# Tuning a minibinder against a Fis family transcriptional regulator

The target is a Fis family transcriptional regulator from Burkholderiaceae, or possibly one domain of it. Its site is almost entirely helical and mixes nonpolar and charged side chains. The binder is a helical miniprotein of 74 residues.

Target sequence: MSQSAHSRKRRSPRYSRELLLPLPLAATRARSLKFHACLTTVRKGFGSTEHLVELASVMYVSWFLQRAGYGDLPLDEFHAAEQYMEIANRRGALENLWCLDEDGYPFFEHILRLHDRQLDTAPAYAIVQAEGDLRDFINGTAPSPLPPLTSAQAGGATRTP

Starting binder: MIKSLAQLIAELAEKHGSLEAMLDQKNGLFIRLLAEKSDEEAEELIDEVFAQPPFSEEEREELRAAVRRERAKQ

In silico complex, binder last:
């Protein structure tokens, strides 16, 4: 029996039992409401830098959770969302107008629906780890945490959903 | 020049004390926006948010109560 090649399931013996379960329902609903309200606020023309930052944050957290095995949104949708957010950031910085192009909102609607499912099903430790992955990204030098698209995916990334 | 998304996220996280605090903050931005709107405009925004995903009437009333408290601070 090879014990040296295997550690215990999870490799995280310090997790409390509460972290093995999803977040409490009240917490997941409050977080879901915050992000959905954020997207609506931006879409209705009341967006600010903080609103776009919240949307970018949930976009990346959702990606990290999917990379960890929670969800199946196509990679090109994450790339499209990121590109629309980059455009929105540039517009905000140059014109003080913090909104997405109209074609960008469906990608964020899909991401928020994905994130709601992740909050409902992922154990709390996975959410904590995904937030840690976001922290590592913002403290690093990489321009994006997303893996590159293939040629076929890149061809599809310019189409509206 | 123009700050990257990573820089903007880092700055807002620092303002809240941590990334986790920023992500877990209560829905204060929305509540302050609603407090500045007429009752009709506020209800239209609430309806749009609550249509997707469907939230409970209790959650709606909690939000309305928070808006009333925010208006009272004026």
């Amino acid at each position: 029996m090879s014990q040296s090649a295997h550690s215990r399931k999870r490799r995280s013996p310090r997790y409390s039992r509460e972290l093995l379960l999803p977040l409490p329902l009240a917490a997941t609903r409050a977080r879901s409401l915050k992000f959905h309200a954020c997207l609506t606020t931006v879409r209705k023309g009341f967006g600010s830098t903080e609103h776009l930052v919240e949307l970018a944050s949930v976009m990346y957290v959702s990606w990290f959770l999917q990379r960890a095995g929670y969800g199946d949104l196509p990679l090109d949708e994450f790339h499209a969302a990121e590109q629309y957010m980059e455009i929105a950031n540039r517009r905000g910085a140059l014109e003080n107008l913090w909104c997405l192009d109209e074609d960008g909102y469906p990608f964020f609607e899909h991401i928020l629906r994905l994130h709601d499912r992740q909050l409902d099903t992922a154990p709390a430790y996975a959410i904590v780890q995904a937030e840690g992955d976001l922290r590592d990204f913002i403290n690093g030098t990489a321009p994006s945490p997303l893996p590159p698209l293939t040629s076929a995916q890149a061809g599809g990334a310019t189409r509206t959903p | 020049m123009i700050k990257s998304l990573a820089q903007l996220i880092a700055e807002l996280a620092e303002k809240h004390g941590s990334l986790e605090a920023m992500l877990d903050q209560k829905n204060g931005l929305f509540i302050r926006l609603l407090a500045e709107k007429s009752d009709e405009e506020a209800e239209e925004l609430i309806d749009e948010v609550f249509a997707q995903p469907p939230f409970s009437e209790e959650e709606r009333e909690e939000l309305r109560a928070a808006v009333r408290r925010e208006r009272a601070k004026q």

All structures and binding outcomes here come from prediction, with nothing measured in the lab. Each mutant is compared with the parent sequence, meaning the best design up to that point.

## A10E and M22R

Predicted binding is sharply reduced. Binder position 10 still lies against target Ile138, but now brings a charge to that nonpolar contact. In helix 2, Arg22 trades methionine's backbone hydrogen bond to target Lys34 for a salt bridge with Glu54. Either new charge could be costly.

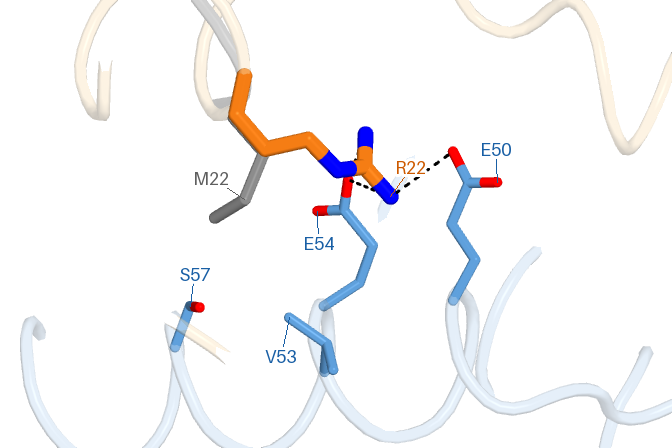
M22R near target Glu50, Val53 and Glu54, with the old side chain gray, the new one orange and target residues blue. Dashes in these pictures mark polar contacts in a single prediction; a bond that most other predictions lack is treated as absent in the text.

## L29S and Q52T

This mutant ranks worse. Leu29, in binder helix 3, rests on target Glu50 and His51, whereas the small serine only grazes His51. Thr52 loses glutamine's backbone hydrogen bond to target His36. Both shorter residues plausibly leave the interface less filled.

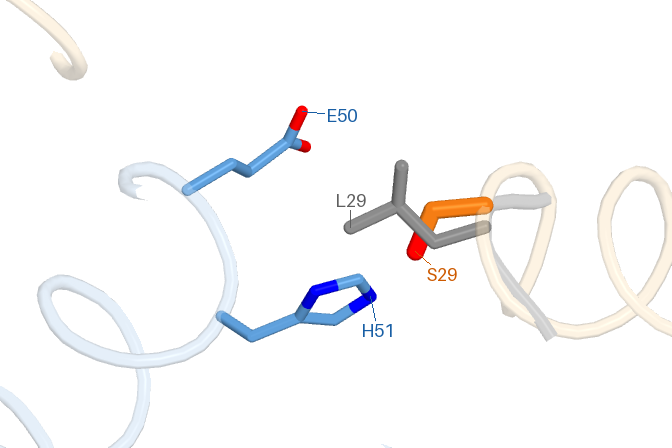
L29S with target Glu50 and His51.

## L12I, L29I, L33N and Q52E

The calculation disfavors this set. Both isoleucines keep the leucines' partners. Binder Asn33 gives up packing on target Thr41 and Phe46 to hydrogen-bond with His51, and Glu52 lets go of target His36. A polar contact may be poor compensation for covering a phenyl ring.

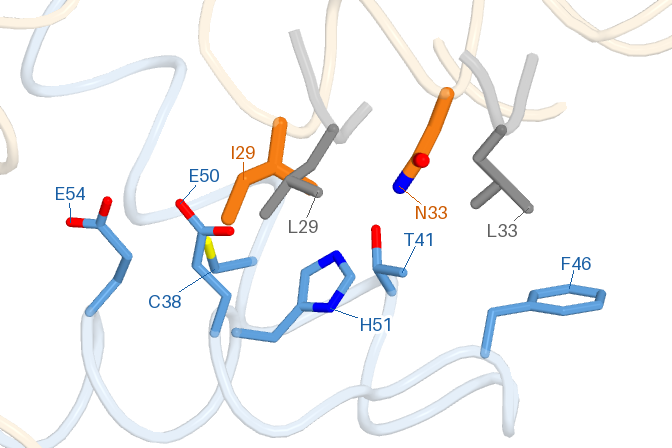
L29I and L33N among target Thr41, Phe46, Glu50 and His51.

## L23I and L45D

The pair gives a much poorer predicted binder. Binder Ile23 keeps leucine's contacts with target Lys34 and Glu131 and adds Arg31. In helix 4, Asp45 adds a salt bridge to the existing packing on target Lys44. These gains don't explain the result, though binder Gln52 does lose its bond to target His36.

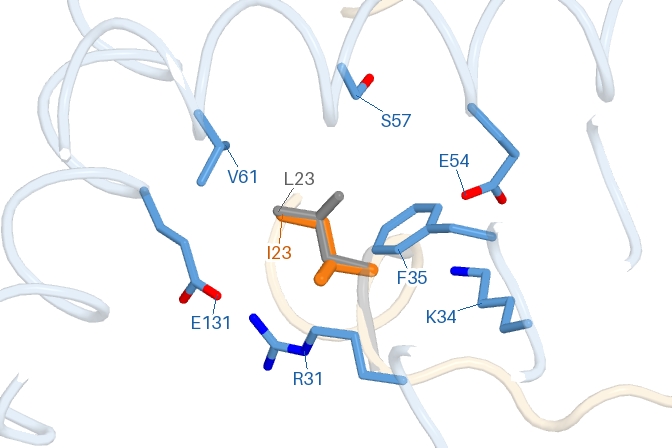
L23I beside target Arg31, Lys34 and Glu131.

## F30K and E59D

Predicted binding drops substantially. Binder Asp59 preserves the salt bridge with target Arg29. Lys30 replaces an aromatic ring on target Ala37 and also reaches Lys34 and Cys38, while binder Leu33 comes off target Thr41 and Phe46. I suspect a charge is awkward in this largely nonpolar spot.

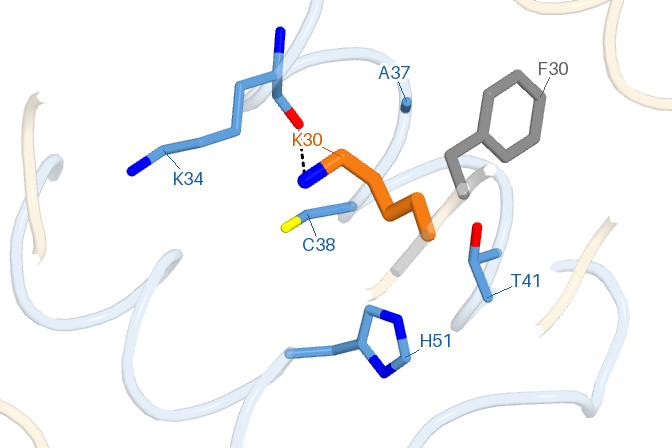
F30K with target Lys34, Ala37 and Cys38.

## L12P and E59I

The result is a poorer predicted binder. Binder Pro12 keeps target Val53 but loses Glu50, and proline tends to disrupt a helix. Ile59 touches target Arg29 but cannot replace glutamate's salt bridge, so both changes are suspects.

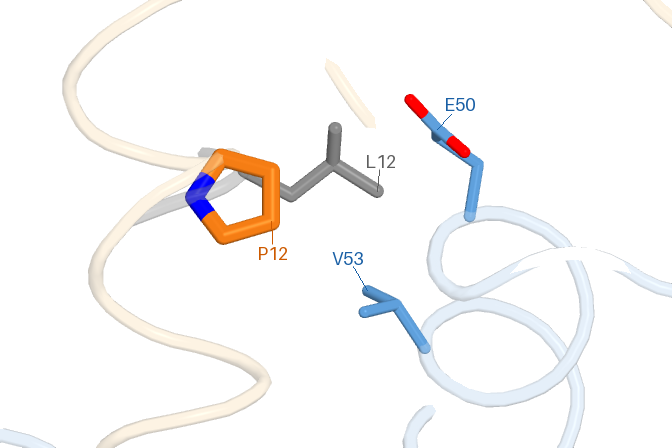
L12P next to target Glu50 and Val53.

## Q25E and K26Q

Predicted binding is essentially unchanged, and the parent sequence stays. In this binder loop, position 25 swaps a hydrogen bond to target Glu54 for a backbone bond to Lys34. Position 26 moves from brushing target Lys34 to resting on Ala30. The loop seems to tolerate different polar residues.

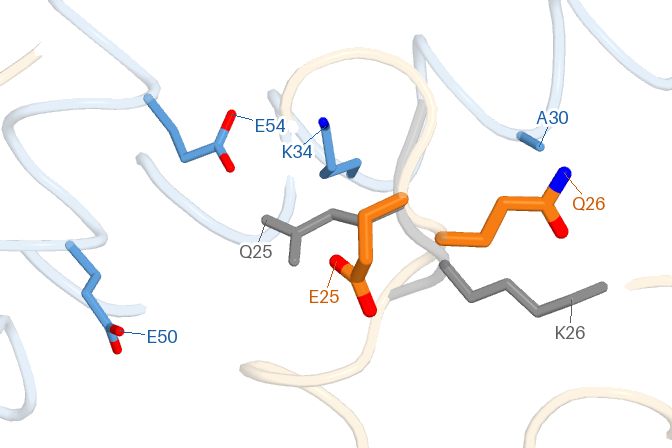
Q25E and K26Q near target Ala30, Lys34 and Glu54.

## L5Y, F30L, E48D and E59K

This combination ranks far worse. Binder Tyr5 retains target Met85, Glu86 and Asn89 and extends to Leu52, Val53 and Ala56. Leu30 still covers target Ala37, and Asp48 still pairs with Lys44. The charge reversal at binder position 59 removes the bridge to target Arg29, a plausible but unisolated cause.

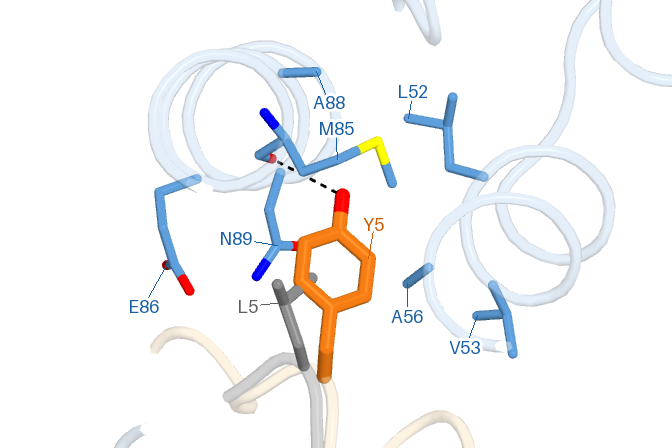
L5Y among target Leu52, Val53, Met85 and Asn89.

## F30W and F55Y

Predicted binding is reduced. Binder Trp30 meets target Ala37, as phenylalanine does. Tyr55, in the loop after helix 4, hydrogen-bonds to target Ser32 and the Leu33 backbone, but loses phenylalanine's packing on Arg29 and Ser32. Its hydroxyl, or the extra bulk at 30, may fit poorly.

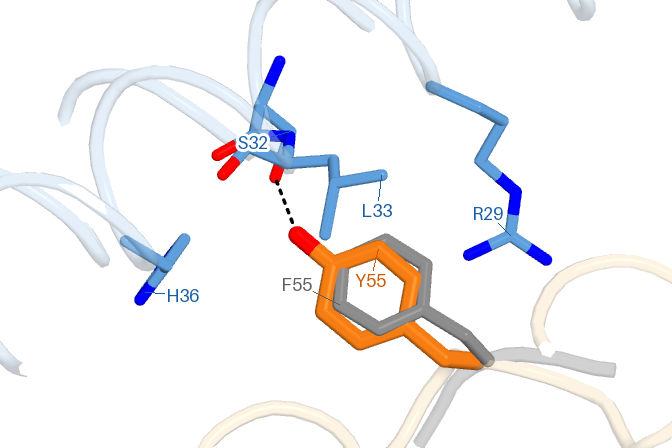
F55Y with target Arg29, Ser32 and Leu33.

## N27Q and P53R

The calculation favors this mutant, which becomes the parent sequence. Binder Gln27 lies on target Lys34 just as asparagine does. Where Pro53 only rests on target His36, arginine also hydrogen-bonds to Ser32 and forms salt bridges with Asp116 and Asp120. Reaching that acidic patch probably outweighs the nearby positive charge of target Arg29, although the changes are not tested separately.

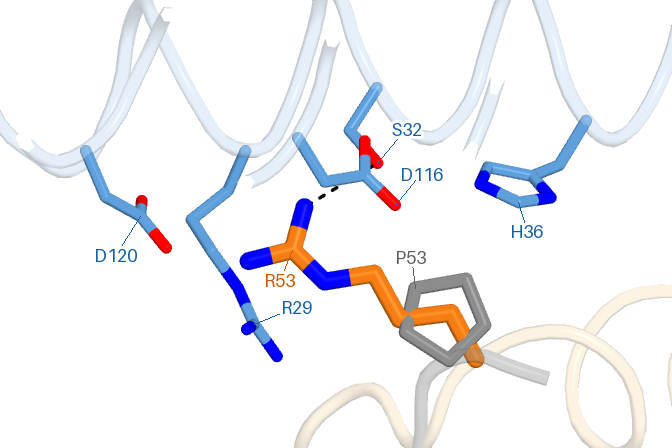
P53R with target Ser32, His36, Asp116 and Asp120.

## Q7E, D24E, Q25R and E48D

Predicted binding is improved, and all four changes carry forward. Binder position 7 has no stable target contact before or after. Glu24 loses aspartate's bridge to target Arg31, while Asp48 keeps the one to Lys44. Binder position 25, which in the parent sequence only skims target Lys34, now bonds to it through the backbone and forms a salt bridge with Glu50. That charge pairing may drive the gain.

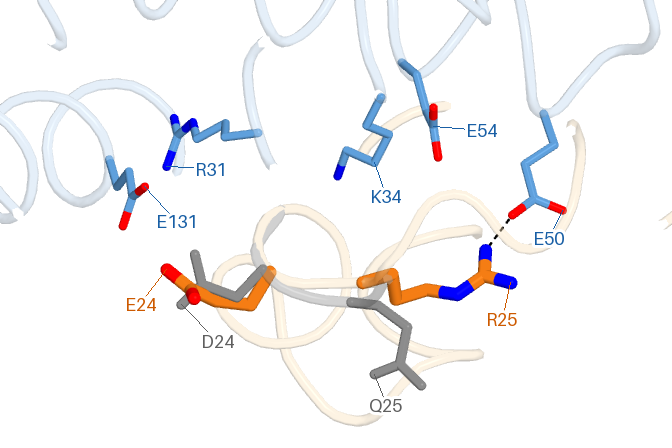
D24E and Q25R near target Arg31, Lys34 and Glu50.

## F50M and F55R

This mutant is strongly disfavored by the calculation. Binder Phe50 has only a marginal contact with target Leu33, but Phe55 covers Arg29, Ser32 and Leu33. Neither replacement holds a steady contact. Losing the ring at 55 looks costly, though Phe50 may also support the binder's fold.

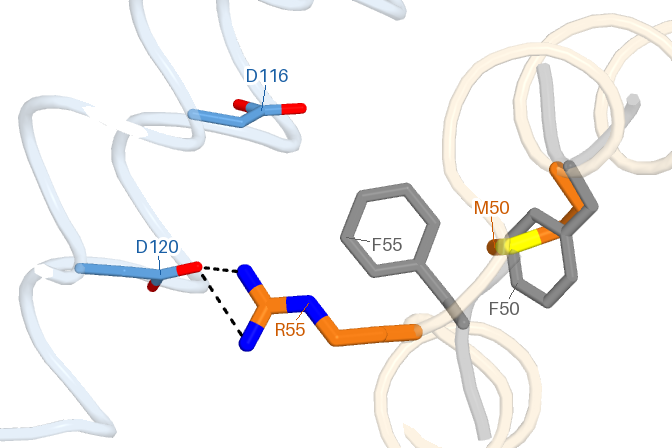
F55R and F50M with target Asp116 and Asp120, the old binder overlaid on the new pose.

## L23V and P54Q

The mutant is a better predicted binder and takes over as the parent sequence. Binder Val23 keeps leucine's backbone bond to target Lys34 and its packing on Glu131. Gln54 makes a backbone hydrogen bond to target Arg29, which proline only grazes in the parent sequence. A more flexible loop may help, but the contacts shift too little to say.

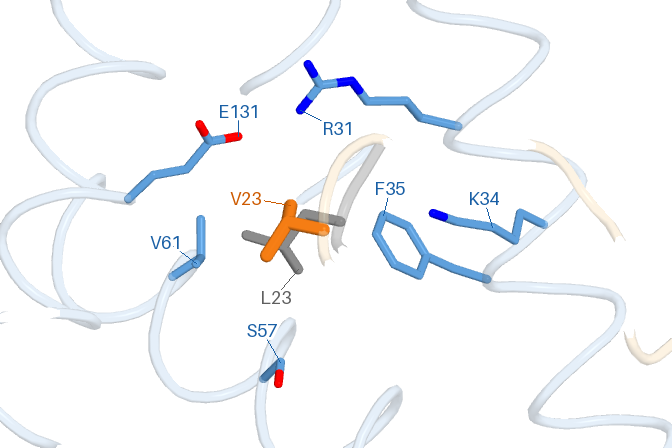
L23V beside target Lys34 and Glu131.

## I9M, Q27V, Q52H and R53Y

Predicted binding is greatly reduced. Binder Met9 adds target Ala56 and Ser57 to isoleucine's Val53, Tyr60 and Ile138, and Val27 stays on Lys34. However, binder His52 loses the hydrogen bonds to target His36 and Thr40, and Tyr53 cannot form a salt bridge with Asp116. Those polar losses may matter most.

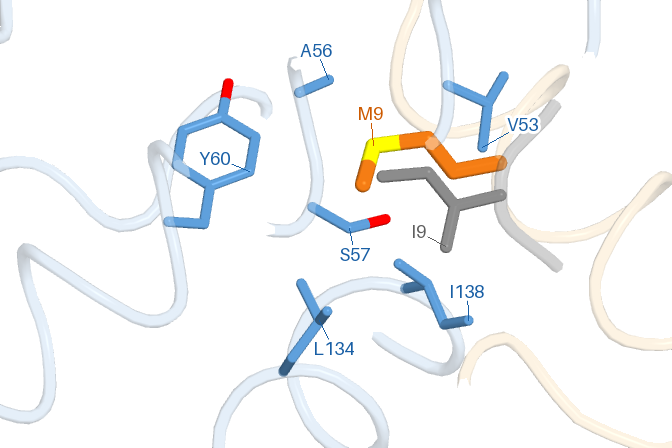
I9M among target Val53, Ala56, Tyr60 and Ile138.

## L5M and F55W

The ranking is about the same, so neither change is kept. Binder Met5 holds target Met85 and Asn89, exchanging Glu86 for Leu52, Val53 and Ala56. Trp55 covers target Arg29, Ser32 and Leu33 as phenylalanine does, suggesting that a larger ring fits there.

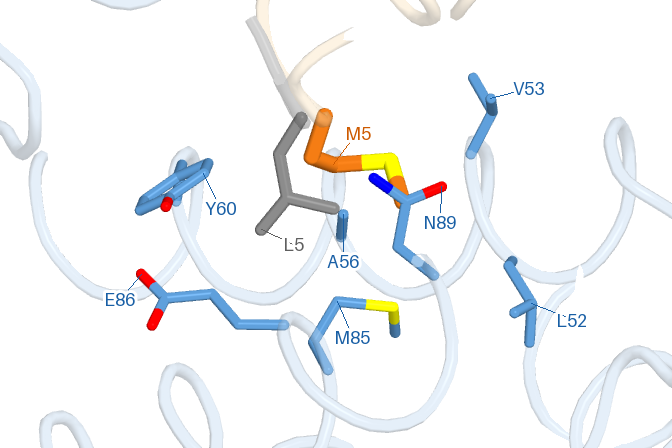
L5M with target Leu52, Val53, Met85 and Asn89.

## E20W and F50V

The mutant ranks much worse. Binder Trp20 abandons the salt bridge with target Arg135 and lies against Arg31, Phe35 and Glu131. Val50 loses phenylalanine's faint contact with target Leu33. The missing bridge or a less well packed binder core could be responsible.

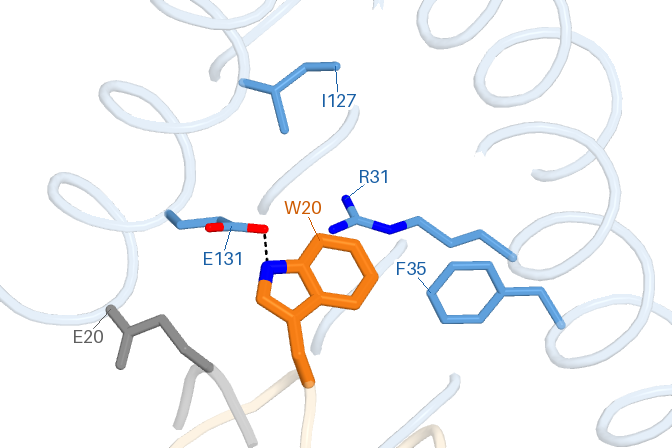
E20W with target Arg31, Phe35 and Glu131, the old binder overlaid on the new pose.

## L8Y and R53S

These changes make a poorer predicted binder. Binder Tyr8 extends from target Thr49 to Val53 and Asn89. Ser53 still touches target His36 and hydrogen-bonds to Asp116, but the salt bridge and the bond to Ser32 are gone. As with tyrosine at 53, losing the charge may hurt.

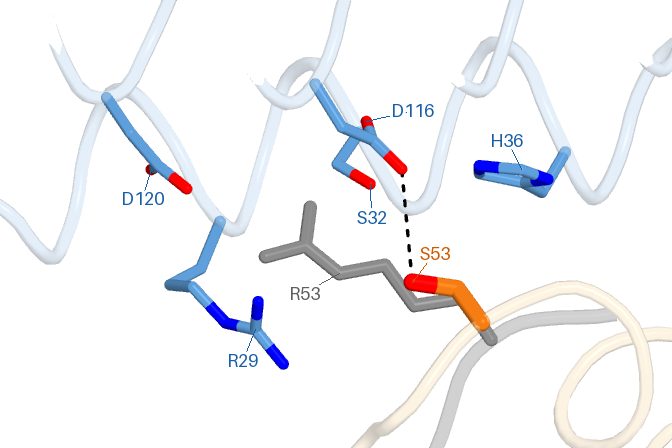
R53S near target Ser32, His36 and Asp116.

## I9W and S56W

Predicted binding falls steeply. Binder Trp9 adds target Ala56, Ser57 and Leu134 to isoleucine's partners, and Trp56 settles on Arg29, which serine hardly reaches. Meanwhile binder Ile2, Leu5 and Ala6 lose target Ala93, Glu86 and Phe137, respectively. The bulk at 9 may be displacing helix 1.

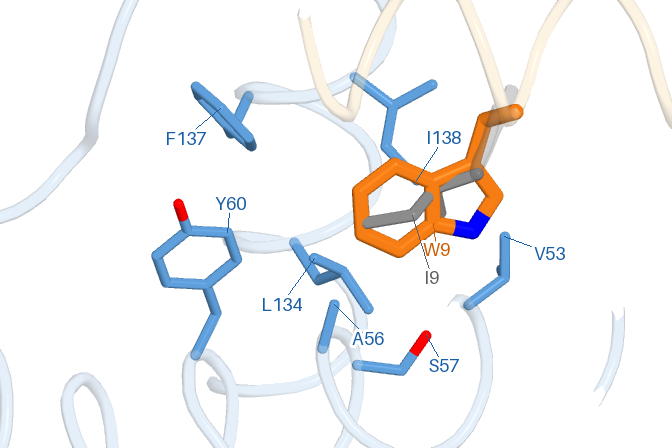
I9W among target Val53, Tyr60, Leu134 and Ile138.

## L33F and Q52T

The calculation strongly disfavors this pair. Binder Phe33 keeps leucine's contacts with target Thr41 and Phe46, but binder Lys37 comes off Phe46. Thr52 hydrogen-bonds to target His36, yet loses glutamine's packing there and its bond to Thr40. Crowding at 33 and shorter reach at 52 are both plausible causes.

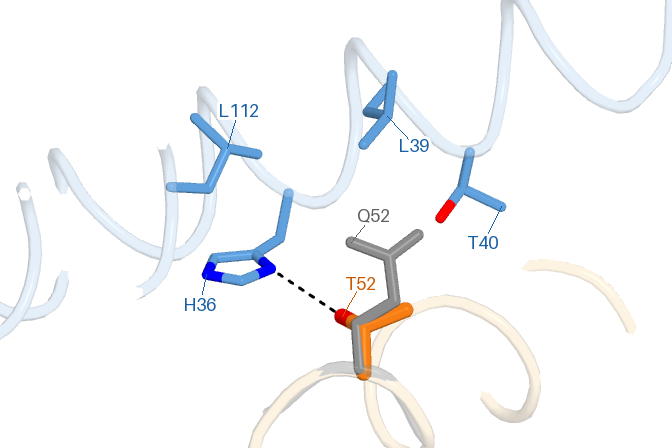
Q52T with target His36 and Thr40.

## The final design

The best design comes from the L23V and P54Q mutant and also carries Q7E, D24E, Q25R, N27Q, E48D and P53R. It ranks far better than the start, with a confidently predicted interface.

Final binder: MIKSLAELIAELAEKHGSLEAMVERKQGLFIRLLAEKSDEEAEELIDDVFAQRQFSEEEREELRAAVRRERAKQ

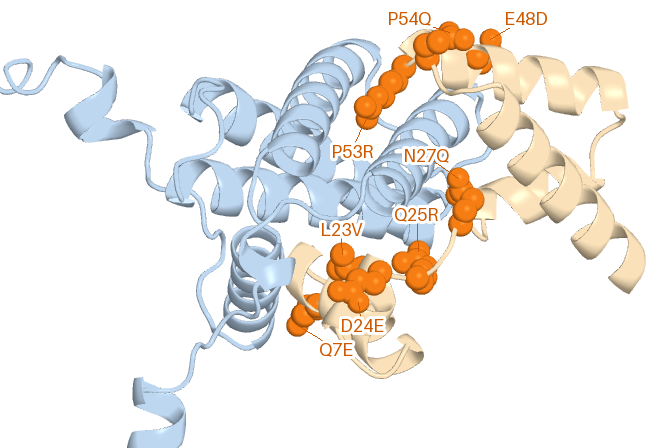
The final complex, with the target pale blue, the binder pale orange and changed side chains as orange spheres.

## What this target wants

Since every mutant combines changes, preferences at single positions are inferences.

The predictions favor keeping the nonpolar framework. Binder Leu5 sits on target Met85, Ile9 on Val53, Tyr60 and Ile138, and Leu12 on Val53. Binder Leu29, Phe30 and Leu33 cover target His51, Ala37 and Phe46, respectively. Binder position 55 appears to want phenylalanine or tryptophan over target Leu33, and both mutants replacing binder Phe50 rank far worse despite its marginal contact.

Around that framework, the calculation favors long polar side chains with matching partners. Binder Arg53 reaches target Asp116, and Arg25 pairs with target Glu50 or, in the final model, Glu54. Binder Gln52 bonds to target His36 and Thr40, and every mutant replacing it ranks worse. Acidic binder residues at 20, 48 and 59 meet target Arg135, Lys44 and Arg29, respectively.

The predictions argue against charges at binder positions 10, 30 and 55, proline within helix 1, extra bulk at 9, and giving up the acids at 20 and 59. They also warn against choosing a side chain simply because it touches more of the target, since several mutants that do so are much poorer predicted binders.